Mutations in a nanobody designed against a Mucilaginibacter MmcQ/YjbR family DNA-binding protein

Target sequence: MPNAYQTVNVLKLIRETLLPLPGTREGNRLGDIGFYIQKKLLCLLKADGETLSLYHHDRDILIAANPDIYYITPHFQNYPYVLVRLPLIADEELIPLLINAWKLKANKTQLKAFEMLTKPGA

Starting nanobody sequence: QVQLQESGGGLVQAGGSLRLSCAASGTISIIDDMGWYRQAPGKEREFVATIYVVGVTRYADSVKGRFTISRDNAKNTVYLQMNSLKPEDTAVYYCAVIEFDFRRLSSSVKYWGQGTQVTVSS

Computed backbone of the complex, before any changes:
Amino acid sequence: MPNAYQTVNVLKLIRETLLPLPGTREGNRLGDIGFYIQKKLLCLLKADGETLSLYHHDRDILIAANPDIYYITPHFQNYPYVLVRLPLIADEELIPLLINAWKLKANKTQLKAFEMLTKPGA
Amino acid sequence: QVQLQESGGGLVQAGGSLRLSCAASGTISIIDDMGWYRQAPGKEREFVATIYVVGVTRYADSVKGRFTISRDNAKNTVYLQMNSLKPEDTAVYYCAVIEFDFRRLSSSVKYWGQGTQVTVSS
């Protein structure tokens, strides 16, 4: 079981990574914390604070590269999500995967707005 | 196709500050992550800081709280504010464009700058 500091740190990282992205919001899903682009689920931080379900098309590549971190259960057989063991993944690996999940679900307008994120003037 | 030009290095007394700049030119994606590395005499090049396109920052433990990475995307420029400098910070500092490889699940430097010398006298 993760301690409270570990869970808080991971949630903070996910928020800092995803919430600046166009159209992204946070919501509760049956006690889990979900991150969405409009109504589409990008990832779900499970109530245990150690498991993230994350949208990804090529999960076999992830599982082959590091089966200690990435896996699926029979429930996910037909869904393009991978489970991530958060205590084992480095931030530098997690951050690009979160952004990629957003990119895979974003529409053209959101992708254009993403390109504009680099402009000063907020 | 990307050129990186660092500036702002020099000689400074311990406890002092310097601000490094890295101007990027050429064909560059606005979604590229950027970072700073350094190489002291007789040592391997080491990670200093990364700034992701979404604004998340990561630091080596040795510089946390003293160094700040930032970017001005309108100018395609990345900065490293270095405060409370120590003689151990003496190194050539390199700007880098960072790419994440989803097959290897690791980051690598796609483009290196030429480097700028920072010398911290005791």
């Amino acid at each position: 079981m993760p301690n409270a500091y570990q869970t808080v740190n991971v949630l903070k990282l996910i928020r800092e990574t995803l919430l600046p992205l166009p159209g992204t919001r946070e919501g509760n899903r049956l006690g889990d914390i979900g991150f969405y682009i409009q109504k589409k689920l990008l990832c779900l931080l499970k109530a245990d604070g150690e498991t993230l379900s994350l949208y990804h098309h090529d999960r076999d590549i992830l599982i082959a590269a590091n089966p200690d971190i990435y896996y699926i259960t029979p429930h996910f057989q037909n869904y393009p999500y991978v489970l991530v063991r958060l205590p084992l993944i480095a931030d530098e690996e997690l951050i690009p995967l979160l952004i990629n999940a957003w990119k895979l679900k974003a529409n053209k307008t959101q992708l254009k707005a993403f390109e504009m994120l680099t402009k000063p003037g907020a | 196709q990307v050129q990186l030009q660092e500036s702002g290095g020099g000689l400074v007394q311990a406890g002092g500050s310097l601000r490094l700049s890295c101007a990027a030119s050429g064909t560059i994606s606005i979604i590229d992550d950027m970072g700073w590395y350094r190489q002291a005499p007789g040592k391997e090049r080491e990670f200093v800081a990364t700034i992701y396109v979404v604004g998340v920052t990561r630091y080596a433990d040795s510089v946390k709280g003293r160094f700040t990475i930032s970017r001005d995307n309108a100018k395609n420029t990345v900065y490293l504010q270095m405060n409370s400098l120590k003689p151990e910070d003496t190194a050539v500092y390199y700007c880098a464009v960072i790419e994440f490889d989803f097959r290897r699940l690791s980051s690598s430097v796609k483009y290196w700058g030429q480097g700028t010398q920072v010398t911290v006298s005791s």

The site is largely helical. It combines nonpolar target residues, including Leu21, Leu62, Ile95, Pro96, Leu97, Ile99 and Phe114, with an acidic stretch, Asp91 to Glu93. The starting nanobody meets it mainly through CDR2 and CDR3. Residues are numbered sequentially along each chain, not by an antibody scheme. All structures and binding outcomes here come from computation rather than measurement. Each candidate mutates the reference, the best design up to that point, and is compared with it.

Candidate 1. Arg58Phe in CDR2 is combined with Phe100Leu in CDR3. Arg58 forms salt bridges with target Asp91 and Glu92, while Phe100 lies against target Glu93 and Pro96. The predicted verdict is a severely impaired binder. No reliable pose emerges. Losing the charge pairing and losing the ring against the proline are both plausible causes, and the pair is discarded.

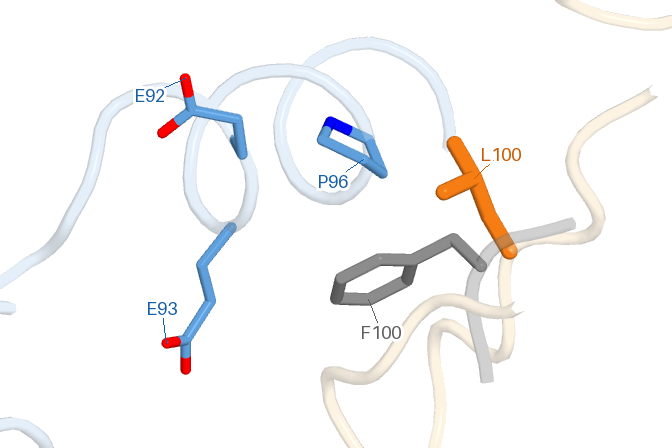
Phe100Leu overlaid on the earlier pose beside target Glu92, Glu93 and Pro96, with the old side chain gray, the new one orange and target residues blue. The close-ups each come from a single predicted structure, whose polar contacts are dashed; some don't hold up in repeat predictions, and the text doesn't count them.

Candidate 2. Val56Tyr enlarges a CDR2 residue that rests on target Glu16 and Thr17. The computed binding outlook is strongly negative. The variant has no dependable placement, perhaps because a tyrosine ring needs more room than this helix face allows. Val56 stays.

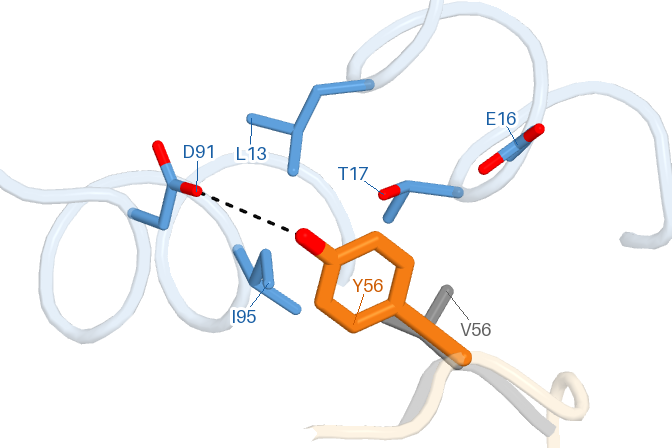
Val56Tyr near target Leu13, Glu16, Thr17, Asp91 and Ile95.

Candidate 3. Tyr52Lys in CDR2 accompanies Leu105Val in CDR3. Tyr52 touches target Ile95, and Leu105 nestles among target Leu62, Ala65, Tyr70 and Glu93. With these mutations, predicted binding is badly compromised. The complex cannot be modelled with confidence. Lysine brings a charge to a nonpolar contact and valine has less reach than leucine, so either could be responsible. Neither is kept.

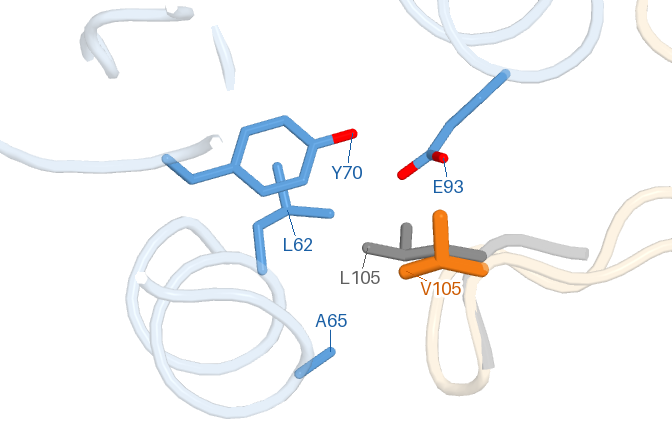
Leu105Val beside target Leu62, Ala65, Tyr70 and Glu93.

Candidate 4. Phe100Ile and Phe102Ser replace both CDR3 phenylalanines. The first contacts target Glu93 and Pro96, the second target Pro96, Leu97 and Asn100. The pair is predicted to be highly unfavorable for binding and is dropped. No trustworthy pose remains. The rings probably supply broad packing around Pro96 that these smaller residues cannot jointly replace.

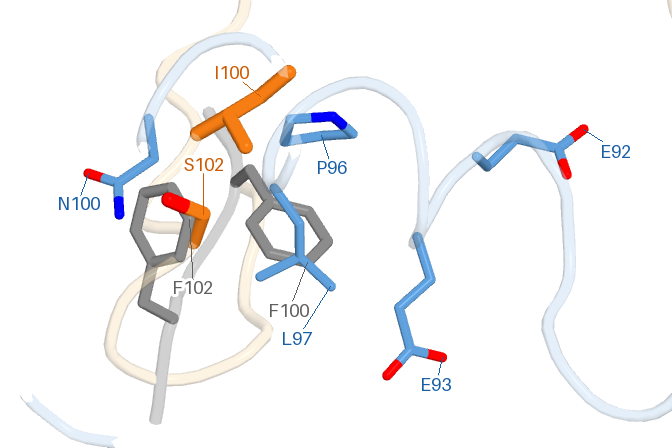
Phe100Ile and Phe102Ser with target Glu92, Glu93, Pro96, Leu97 and Asn100.

Candidate 5. Tyr52Phe removes the hydroxyl from the CDR2 ring that touches target Ile95. Modelled recognition of the target is poorer than in the reference. Phe52 retains Ile95 and also reaches target Glu92 and Pro96, so the contacts do not explain the decline. Tyr52 is retained.

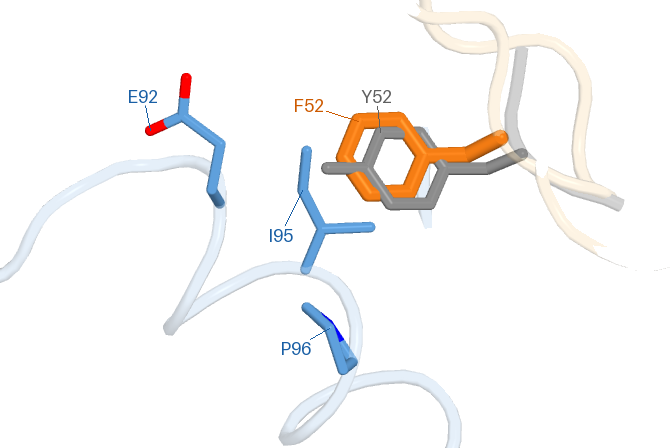
Tyr52Phe beside target Glu92, Ile95 and Pro96.

Candidate 6. Ile31His alters a CDR1 residue with no consistent target contact. The predicted verdict is a roughly equivalent binder, and the reference stands. His31 meets target Ile99, Asn100 and Lys103. Binder Ile30 also gains Lys103, while binder Leu105 loses target Ala65. A ring evidently reaches this surface, but the polar imidazole may gain little by covering it.

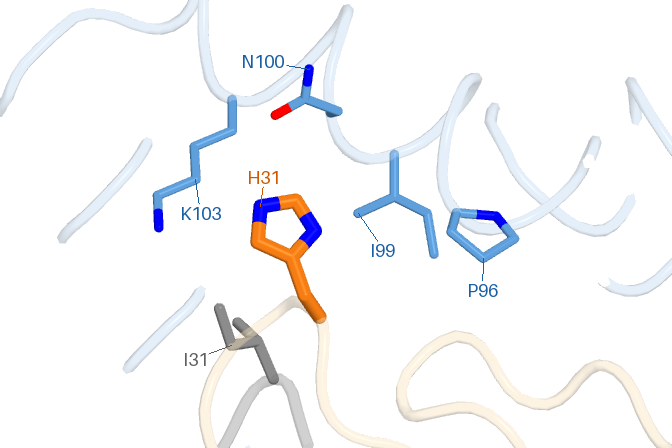
Ile31His near target Pro96, Ile99, Asn100 and Lys103, with the old binder overlaid on the new pose.

Candidate 7. Phe102Tyr adds a hydroxyl to the CDR3 ring lying on target Pro96, Leu97 and Asn100. The computed binding outlook is negative, so Phe102 stays. Tyr102 keeps the same neighbors, but binder Arg58 loses its salt bridge to target Asp91. The hydroxyl may be awkward to accommodate, although the local contacts show no clear fault.

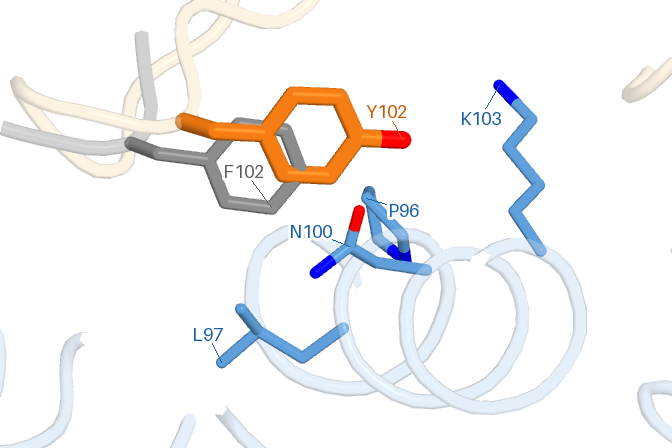
Phe102Tyr with target Pro96, Leu97, Asn100 and Lys103.

Candidate 8. Tyr52Arg and Phe102Thr replace the CDR2 ring on target Ile95 and the CDR3 ring on target Pro96, Leu97 and Asn100. Were both made, binding would be expected to suffer greatly. No credible pose is found, and both are rejected. As in candidates 3 and 4, polar residues seem poor substitutes for these rings, though the paired mutations prevent assigning blame.

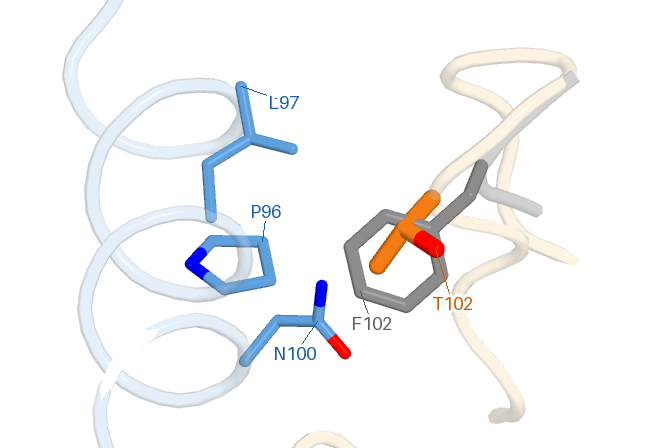
Phe102Thr beside target Pro96, Leu97 and Asn100.

Candidate 9. Ile31Phe returns to the CDR1 position that lacks a stable target contact. The mutation is predicted to be favorable for binding, and this candidate becomes the reference. Phe31 lies across target Pro96, Ile99, Asn100 and Lys103. Larger and less polar than histidine, it probably buries the proline, the isoleucine and the lysine's hydrocarbon stem more effectively. Binder Arg58 leaves target Asp91 and settles against Glu92, so the Asp91 salt bridge appears dispensable.

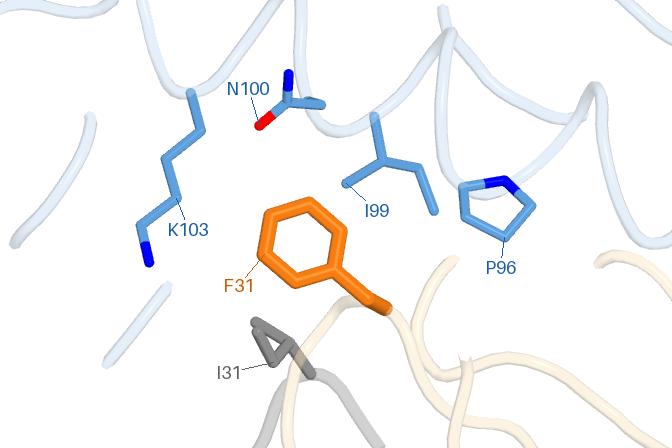
Ile31Phe with target Pro96, Ile99, Asn100 and Lys103, the old binder overlaid on the new pose.

Candidate 10. Val54Ala in CDR2 is paired with Leu105Asp in CDR3. Val54 now contacts target Thr17, Leu21, Ile99 and Phe114, and Leu105 contacts target Leu62, Ala65, Tyr70 and Glu93. Predicted recognition is far poorer than in the reference, which is kept. The variant has no reliable pose. Alanine may leave a gap in one hydrophobic patch, while aspartate would put a negative charge into another, next to Glu93.

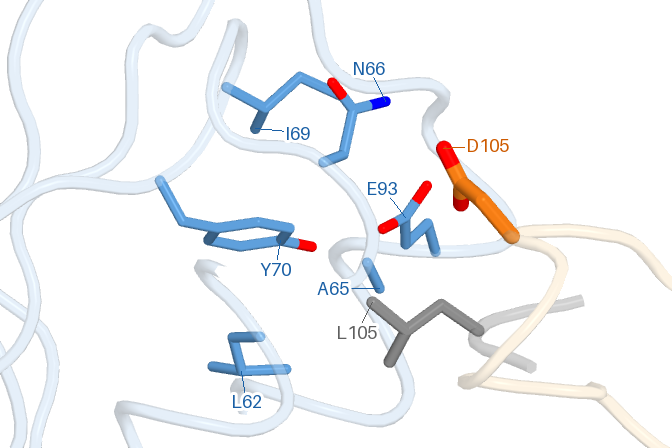
Leu105Asp overlaid on the earlier pose among target Leu62, Ala65, Asn66, Ile69, Tyr70 and Glu93.

Candidate 11. Arg58Ser and Phe100Tyr alter the CDR2 arginine paired with target Glu92 and the CDR3 ring on target Glu93 and Pro96. The computed verdict is a greatly impaired binder, and neither mutation is kept. Placement on the target is uncertain. This candidate and candidate 1 both lose the positive charge facing the acidic stretch, a plausible shared cause, but both also change Phe100.

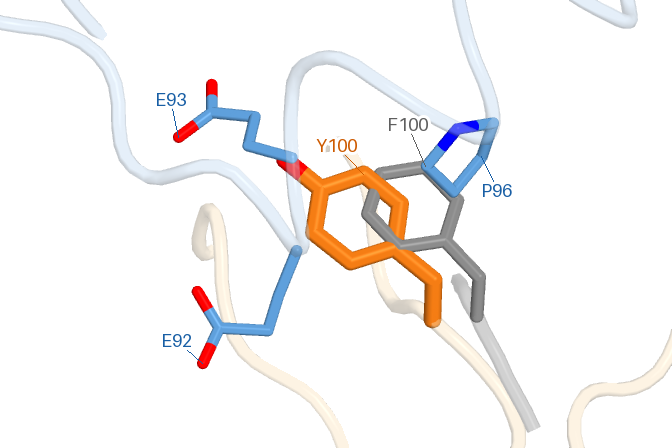
Phe100Tyr overlaid on the earlier pose beside target Glu92, Glu93 and Pro96.

Candidate 12. Phe31Tyr adds a hydroxyl to the CDR1 ring on target Pro96, Ile99, Asn100 and Lys103. The predicted binding outlook is about neutral, and Phe31 stays. Tyr31 preserves those contacts and hydrogen-bonds to Asn100, while binder Leu105 loses target Ala65. The ring seems to provide the benefit, and the new bond may merely replace one to water.

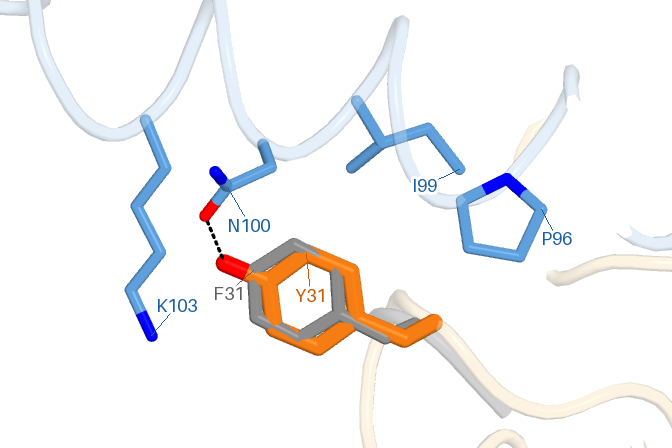
Phe31Tyr with target Pro96, Ile99, Asn100 and Lys103.

Candidate 13. Ile30Met and Phe31Ile change adjacent CDR1 residues. Ile30 now touches target Ile99 and Phe114, and Phe31 covers target Pro96, Ile99, Asn100 and Lys103. With both mutations, binding is predicted to be compromised, so neither is adopted. Met30 moves to target Thr118, Ile31 forms a backbone-to-backbone hydrogen bond with that residue, and binder framework Asn73 bonds to the backbone of target Leu117. The loop appears to shift, trading its packing around Ile99 for less useful contacts.

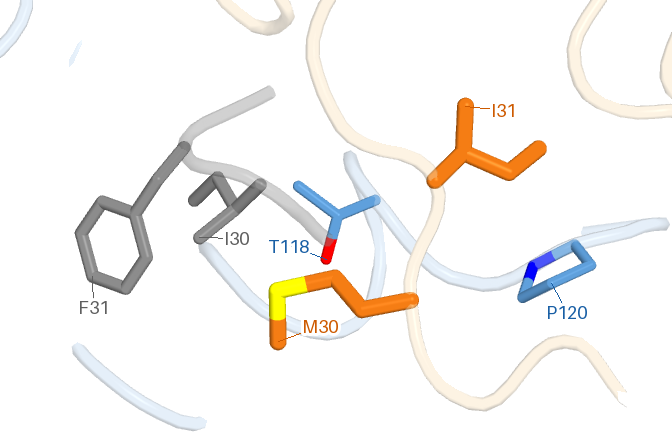
Ile30Met and Phe31Ile near target Thr118 and Pro120, with the old binder overlaid on the new pose.

Candidate 14. Phe31Asp puts a short acid in place of the CDR1 ring on target Pro96, Ile99, Asn100 and Lys103. It is computed to be very unfavorable for binding and is discarded. No convincing pose results, despite the nearby lysine. Because isoleucine here allows a pose without a ring, the charge beside Pro96 and Ile99 probably adds to the cost of lost packing.

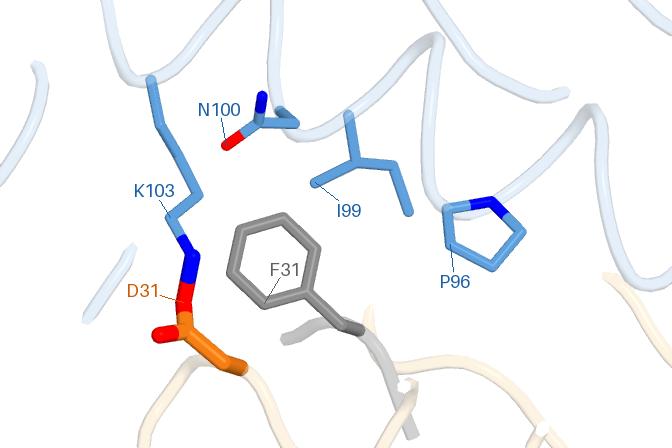
Phe31Asp beside target Pro96, Ile99, Asn100 and Lys103.

Candidate 15. Asp33Ser in CDR1 accompanies Val53Met in CDR2. Asp33 has no persistent target contact, and Val53 touches target Phe114 and Thr118. Predicted recognition is improved over the reference, and both mutations are carried forward. Ser33 also makes no lasting contact, Met53 keeps only Thr118, and binder Arg58 switches its salt bridge from target Glu92 to Asp91. These contacts do not account for the gain. Removing a negative charge may suit this acidic site, but neither mutation is tested alone.

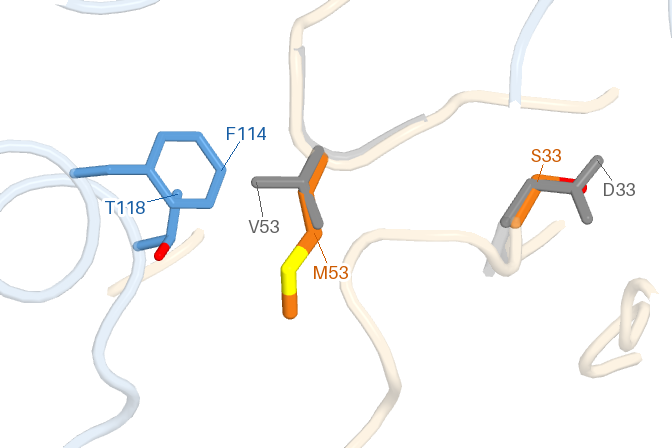
Val53Met and Asp33Ser, with target Phe114 and Thr118.

Candidate 16. Ser107Asn lengthens a CDR3 residue that only grazes target Glu92. The predicted verdict is an essentially equivalent binder, and Ser107 is retained. Asn107 hydrogen-bonds to the Glu92 backbone, but binder Phe31 loses target Pro96 and binder Val54 loses target Phe114. The gain and the losses may cancel.

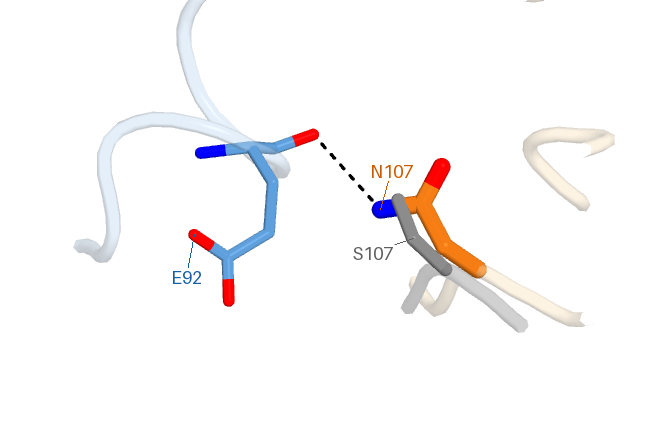
Ser107Asn beside target Glu92.

The best design overall is candidate 15, carrying Ile31Phe, Asp33Ser and Val53Met. It is predicted to bind far better than the starting nanobody, with a confidently modelled interface.

Final nanobody sequence: QVQLQESGGGLVQAGGSLRLSCAASGTISIFDSMGWYRQAPGKEREFVATIYMVGVTRYADSVKGRFTISRDNAKNTVYLQMNSLKPEDTAVYYCAVIEFDFRRLSSSVKYWGQGTQVTVSS

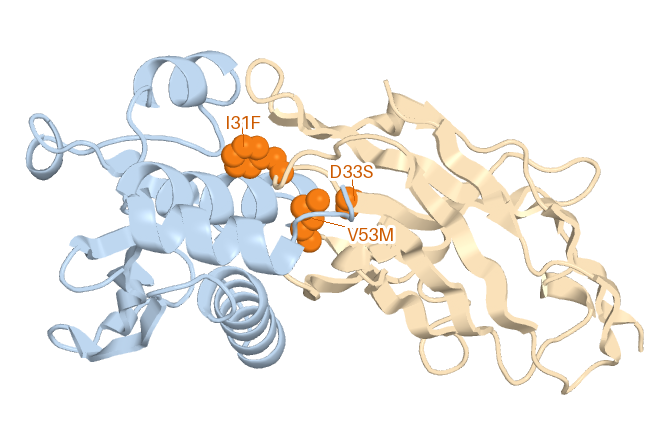
The final complex, with the target pale blue, the binder pale orange and side chains that differ from the start as orange spheres.

For this target, the predictions favor aromatic coverage of the helix bearing Ile95, Pro96 and Ile99. Binder position 31 does best with phenylalanine or tyrosine, position 52 prefers tyrosine to phenylalanine, and position 102 prefers the reverse. Compact Val56 suits the surface by target Glu16. On evidence from paired mutations only, the predictions also favor binder Ile30, Val54, Phe100 and Leu105 for packing, Arg58 facing target Asp91 or Glu92, and Ser33 together with Met53. They argue against an acid at binder position 31, a bulky ring at 56, and shrinking or charging the nonpolar anchors. Extra hydrogen bonds bring no predicted gain in these candidates and should not be bought at the expense of packing.